Editing a nanobody against a DUF1491 domain-containing protein

The starting design is a nanobody set against a DUF1491 domain-containing protein from Rhodospirillales.

Target sequence: MKTIRIKTEIWIKAHLRVCDRNLLPAVIRRRGDPDAGSILIKLDRLDGTCVILTRCQTVDGEQAWVKAFGELTSLDIDGEAYIAKQIALDPDIWLLEIEDPNAKYEIDGVLI

Starting design: EVQLVESGGGLVQAGGSLRLSCVASGIDISDLQLAWYRQPPGNERDWVAGIIKDKPFYADSVKGRFTVSRDNAKNTLYLQMNSLEPEDTATYYCWDVDEDIWGQGTLVTVSS

Backbone model:
């Protein structure tokens, strides 16, 4: 298996610059492991709903993104409950929050 | 040496207000990502609010009641807490997200 891995903190800092360039306000809510931490992204629709993205690795070792609630937005309370559970299961996980009321955010990478 | 020092905590009755301050030294807080976390007694730290370039972000539980702001001339981050509830009882921490530096905390107790 050949996988070239970028340190998670480097990816996150680069991604924050992309969000800033695209005028999408974004913050780090939680730092995880800077080398290999997993990543959760909350896309806040500013209407009481959100989309949660998580990064996973395919069987071929490629990085991919998954919508935790499928094609639907979730209520913020359900999104936050999911986030809390993921942090309890993996304390090394990073959490980004991005304001995306117009659904303009496009993840950098494969969305499955 | 970078230091963050919180102040303004205390005992307040439910429905009351407090303003927390976080004075930074050894670093200029302009353009930094800063945050407030809180740790309720016997629980883990929870993210409360964050700010980057004067754009605030809030946990759902505090939206409409808390306001984060900063005064770059005083190198100080603020958290205005209104309509306080007993569940807001916690030690509140100022967090420099970029340098991963925490203050020592200030205790807020909300009595019923």
């Amino acid at each position: 298996m050949k996988t070239i891995r970028i340190k998670t903190e480097i990816w996150i800092k680069a991604h924050l610059r992309v969000c800033d360039r695209n005028l999408l306000p974004a913050v780090i809510r939680r730092r995880g492991d800077p080398d290999a931490g997993s990543i959760l992204i909350k896309l806040d629709r500013l209407d009481g709903t959100c989309v949660i993205l998580t990064r996973c690795q395919t069987v071929d070792g490629e990085q991919a993104w998954v919508k935790a609630f499928g094609e639907l937005t979730s209520l913020d309370i359900d999104g936050e409950a999911y986030i809390a559970k993921q942090i309890a299961l993996d304390p090394d996980i990073w959490l980004l929050e991005i304001e995306d009321p117009n659904a303009k955010y496009e993840i950098d990478g494969v969305l499955i | 040496e970078v230091q963050l020092v919180e102040s303004g905590g205390g005992l307040v009755q439910a429905g009351g207000s407090l303003r927390l301050s976080c004075v930074a030294s050894g670093i200029d807080i302009s353009d930094l990502q800063l945050a407030w976390y809180r740790q309720p007694p016997g629980n883990e730290r929870d993210w409360v609010a964050g700010i980057i370039k004067d754009k605030p972000f809030y946990a759902d539980s505090v939206k409409g009641r808390f306001t984060v702001s900063r005064d770059n001339a005083k190198n100080t981050l603020y958290l205005q807490m209104n309509s306080l509830e007993p569940e807001d009882t916690a030690t509140y921490y100022c967090w420099d997200v970029d340098e991963d530096i925490w203050g020592q905390g200030t205790l807020v107790t909300v009595s019923s």

The binder lies along target residues P25 to R31, a strand and its flanking loops, using all three CDRs and framework residues Y37 and W47. Numbering is sequential along each chain rather than by an antibody scheme. Every structure and outcome here is a computed view of the interface, not a laboratory measurement.

1. How's binding affected by Q33R+V97L, given that the binder's Q33 rests on target V27 and I28, its V97 rests on target I28, and both hydrogen-bond to target backbone? Very negatively, in the prediction. No reliable pose emerges, and either edit could be responsible.

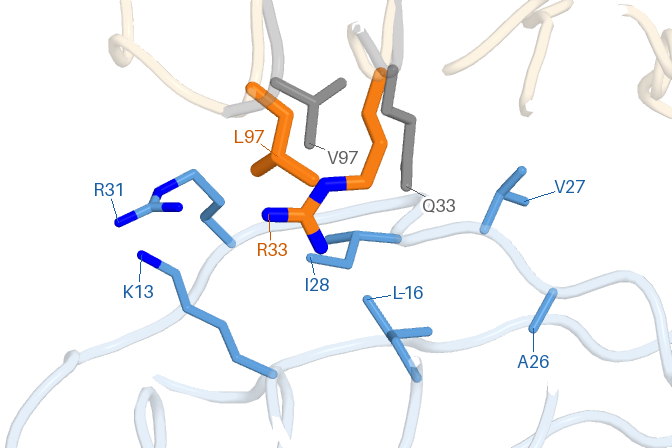
Q33R+V97L overlaid on the earlier pose, with old side chains gray, new ones orange, and target residues including V27, I28 and R31 blue. Each close-up shows one of several predicted models, with close polar atoms joined by dashes; the text counts only contacts that most of the models share.

2. Binder K55 touches target P25 and forms a salt bridge with target E99, so does K55L help or hurt? It is predicted to hurt badly. The binder has no dependable placement, perhaps because leucine cannot keep a charge pair that this design leans on.

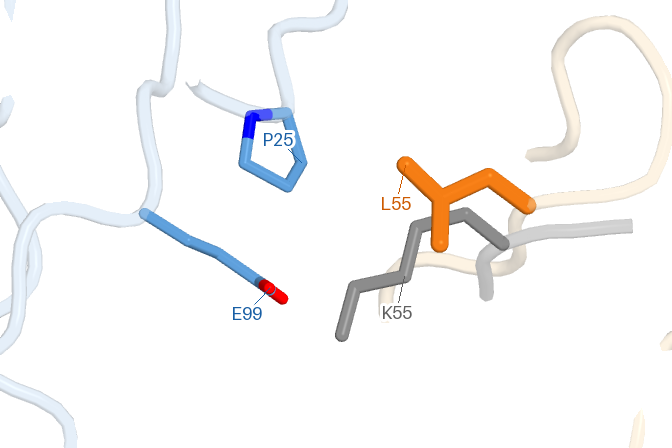
K55L beside target P25 and E99.

3. Binder K53 pairs with target D20, and binder D98 grazes target R31. Can you tell me whether K53R+D98G improves or worsens binding? It greatly worsens predicted binding, leaving the pose uncertain. Arginine's shape or glycine's flexibility could be the cause.

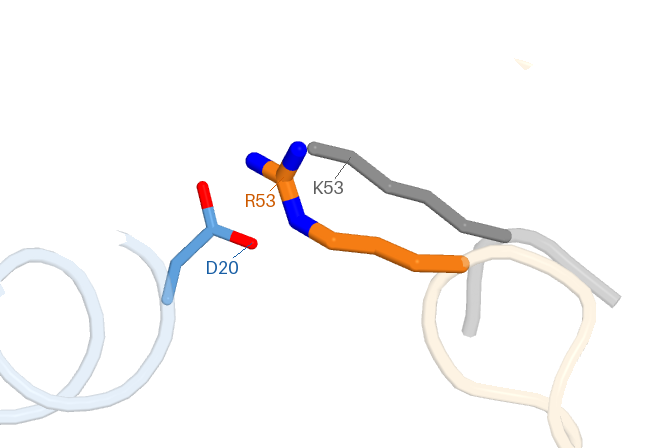
K53R overlaid on the earlier pose, near target D20.

4. How's binding affected by K55R+V97D, which replaces the lysine paired with target E99 and the valine against target I28? Predicted binding falls sharply, with no convincing pose. A carboxylate plausibly suits that nonpolar contact poorly, though the edits are not separated.

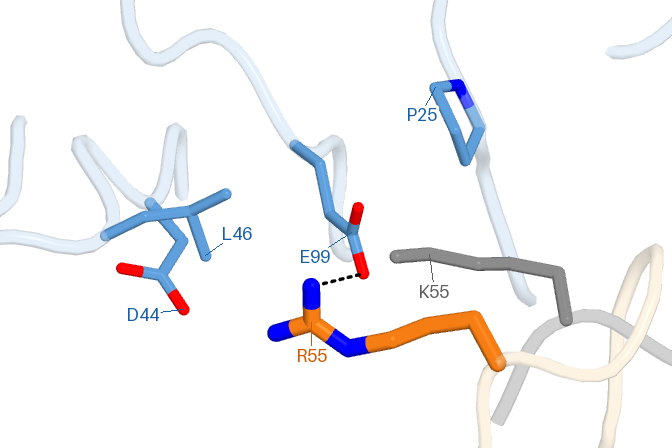
K55R with target P25, D44, L46 and E99.

5. Does V97M alone help or hurt, where valine meets target I28 and bonds through its backbone to target R31? It hurts the prediction severely, and no clear pose survives. Methionine is also nonpolar, so valine's compact, branched shape probably matters.

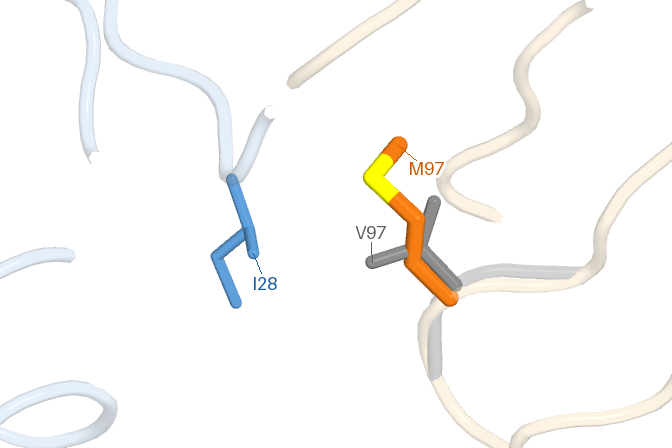
V97M overlaid on the earlier pose, beside target I28.

6. Does K55R+D98N improve or worsen binding, changing the lysine on target P25 and E99 and the aspartate skimming target R31? It worsens modelled binding greatly. The placement is unreliable, so contacts cannot show whether the bulkier cation or the lost negative charge matters.

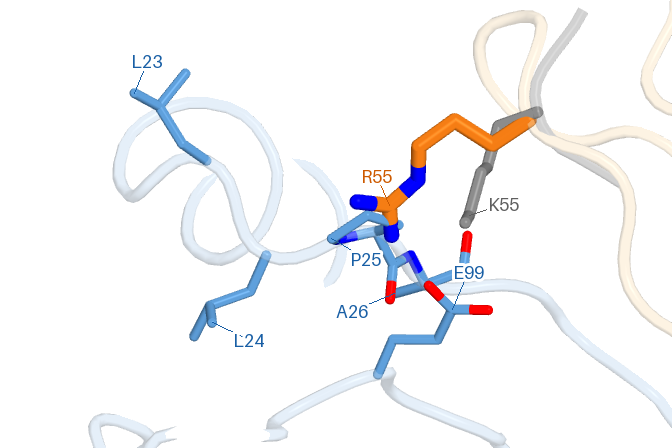
K55R overlaid on the earlier pose, near target P25, A26 and E99.

7. Binder F57 covers target P25, A26, V27, E97 and E99, while binder D100 forms a salt bridge with target R31. How's binding affected by F57I+D100E? Very negatively, as computed, with no trustworthy pose. Either the smaller hydrophobe or the longer acid might disturb the fit.

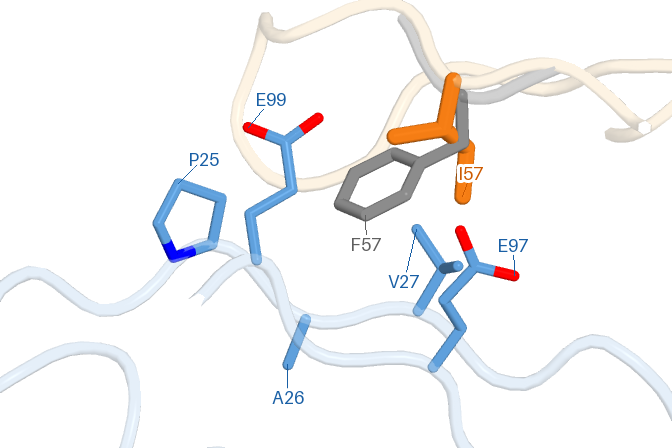
F57I overlaid on the earlier pose, among target P25, A26, V27, E97 and E99.

8. Does I52F help or hurt, where isoleucine rests on target V27? It is predicted to help, and this design replaces the start as the running best. The ring only brushes target A26 and V27, so the contacts do not explain the gain.

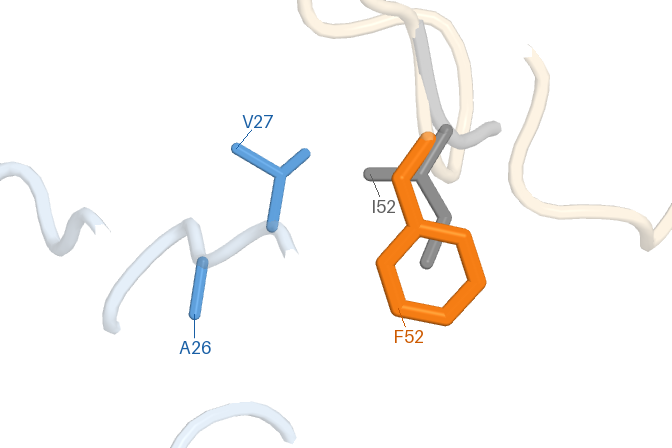
I52F beside target A26 and V27.

9. Binder D98 now skims target K13 and R31, and binder D100 still pairs with that arginine. Can you tell me whether D98S+D100E improves or worsens binding? It worsens the prediction greatly, leaving no settled pose. D100E also features in round 7, which casts suspicion on the longer acid without isolating it.

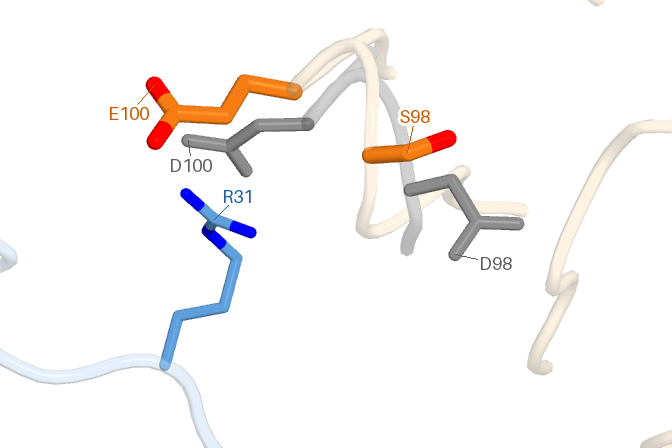
D98S+D100E overlaid on the earlier pose, near target R31.

10. How's binding affected by P56G+F57I, where proline grazes target E99 and phenylalanine covers target P25 to V27, E97 and E99? Very positively, in the prediction, and both edits join the running best. Isoleucine covers the same patch, and glycine still grazes target E99. Binder Q33 and F52 gain contact with target L16, and binder K63 pairs with target D44, while binder K55 loses target E99. Glycine may let the loop resettle, but neither edit earns the credit alone: F57I fares badly in different company in round 7.

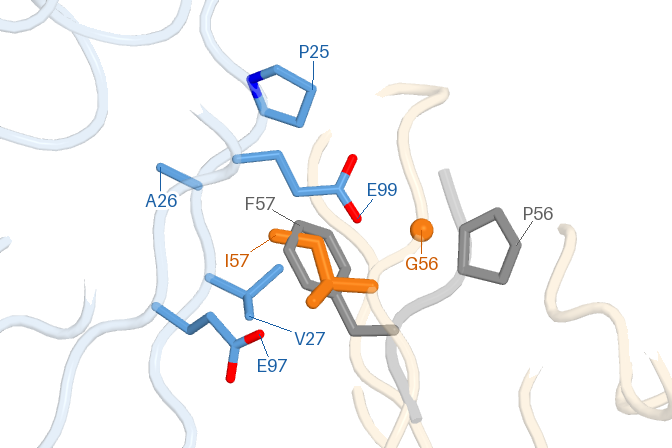
P56G+F57I with target P25, A26, V27, E97 and E99.

11. Does W95D help or hurt, given that tryptophan lies against target R30 and R31? It hurts predicted binding. Aspartate makes no lasting contact, suggesting that a broad ring serves these arginines better here than a short, oppositely charged side chain.

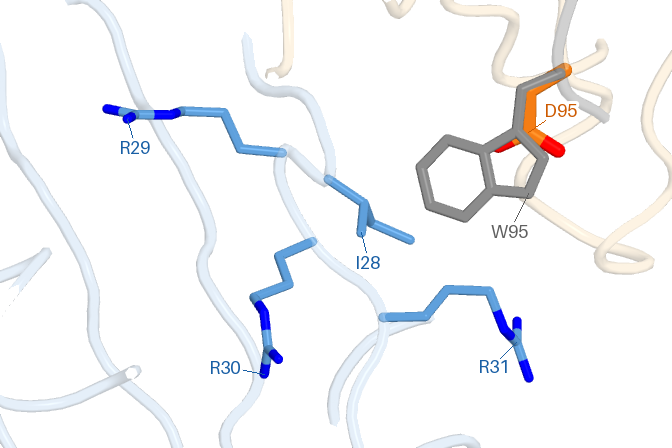
W95D beside target I28, R29, R30 and R31.

12. Does I57Y improve or worsen binding, where isoleucine sits among target P25 to V27, E97 and E99? It is expected to worsen it greatly, and the pose becomes uncertain. The larger, hydroxyl-bearing ring may crowd this patch.

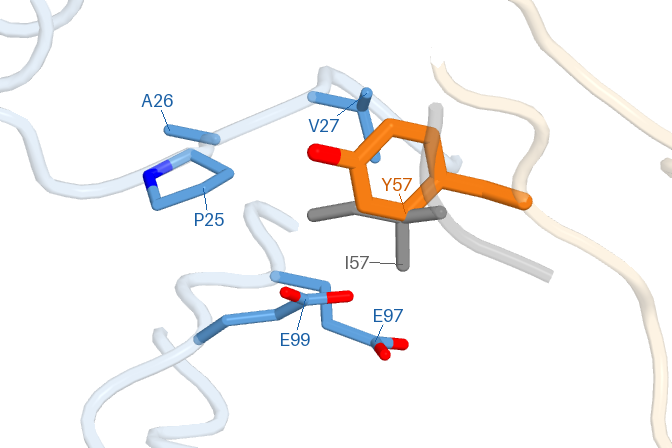
I57Y among target P25, A26, V27, E97 and E99.

13. Binder Q33 now touches target L16, V27 and I28 and hydrogen-bonds to the backbone of target A26 and I28. How's binding affected by Q33M? Negatively, as modelled. Methionine keeps the packing but loses the hydrogen bonds, the likely cost. Binder F52 also loses its packing against target L16, as does binder V97 against target R31.

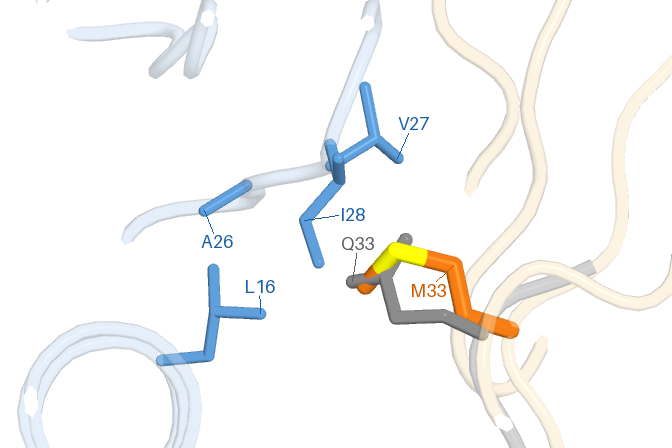
Q33M with target L16, A26, V27 and I28.

14. Does Q33R alone help or hurt, replacing that same backbone-bonding glutamine? It hurts the prediction badly, with no credible pose. A long, charged side chain probably cannot reproduce the amide's fit against the strand.

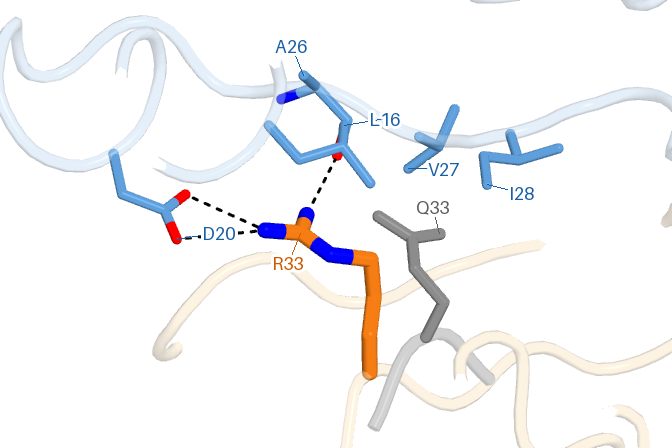
Q33R with target L16, D20, A26, V27 and I28.

15. Binder G50 brushes target V27, and binder F52 lies on target L16 and R17. Can you tell me whether G50S+F52H improves or worsens binding? It sharply worsens computed binding. Serine presses against target V27, but histidine only skims target A26 and V27. Packing also disappears between binder Q33 and target L16, and between binder V97 and target R31. Losing the nonpolar ring on the helix may matter, as may serine's added bulk.

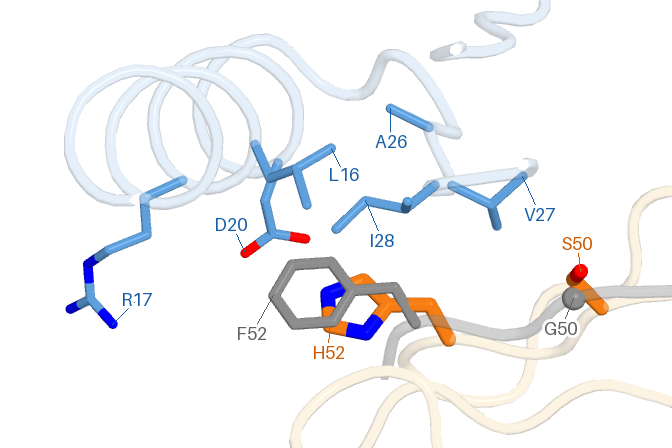
G50S+F52H near target L16, R17, A26 and V27.

16. How's binding affected by Q33R+V97I, replacing the glutamine bonded to target A26 and I28 and the valine against target I28 and R31? Very negatively, in the prediction. The pose shifts: binder R33 forms a salt bridge with target D20, and binder I97 reaches target K13 and L16. Binder Y37 moves its hydrogen bond from the backbone of target R29 to that of I28, while binder F52 and I57 leave target L16 and A26, respectively. The new contacts apparently cannot offset the displacement.

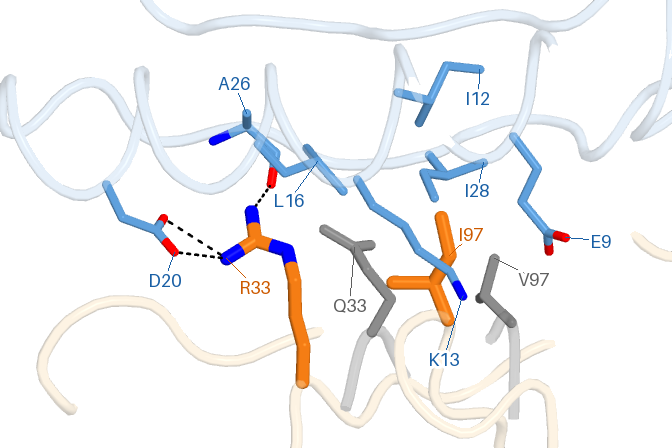
Q33R+V97I near target K13, L16, D20, A26 and I28.

17. Does V97D+D100S help or hurt, where valine touches target I28 and R31 and aspartate pairs with that arginine? It is predicted to hurt greatly, with no reliable placement. Adding charge at a nonpolar contact and removing a salt bridge could each contribute.

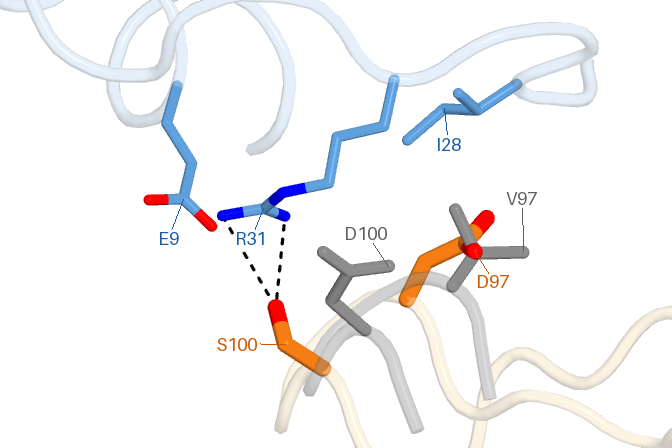
V97D+D100S with target E9, I28 and R31.

The overall best comes from round 10, carries I52F+P56G+F57I, and is predicted to bind far better than the start.

Final design: EVQLVESGGGLVQAGGSLRLSCVASGIDISDLQLAWYRQPPGNERDWVAGIFKDKGIYADSVKGRFTVSRDNAKNTLYLQMNSLEPEDTATYYCWDVDEDIWGQGTLVTVSS

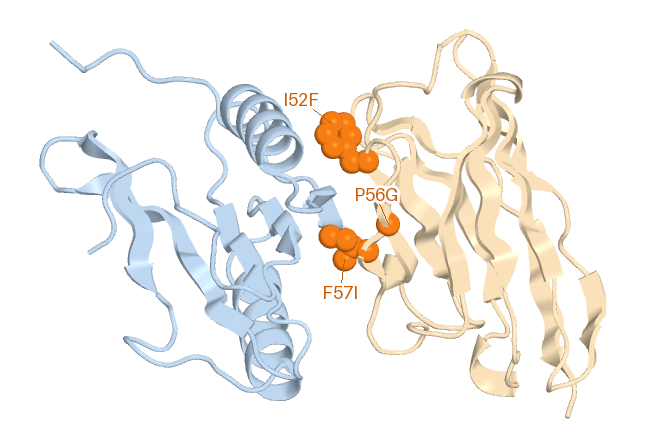
The final complex, with the target pale blue, the binder pale orange, and side chains that differ from the start as orange spheres.

What does this target want from a binder? The predictions favor a close fit along target P25 to R31. On the binder, that means glutamine at 33 to hydrogen-bond to the strand's backbone, compact valine at 97 against target I28, and broad tryptophan at 95 over target R30 and R31. Aspartate at binder 100 pairs with target R31 and looks worth keeping, though it is never edited alone. In CDR2, the predictions favor phenylalanine at 52, which ends up on target L16 and R17, and glycine at 56 together with isoleucine at 57.

They disfavor methionine or arginine at binder 33, aspartate at 95, methionine at 97 and tyrosine at 57. Leucine at 55 is also disfavored in the starting design, although the best design manages without the lysine's salt bridge. Preserving charge or hydrophobicity appears insufficient here unless the side chain's shape also fits.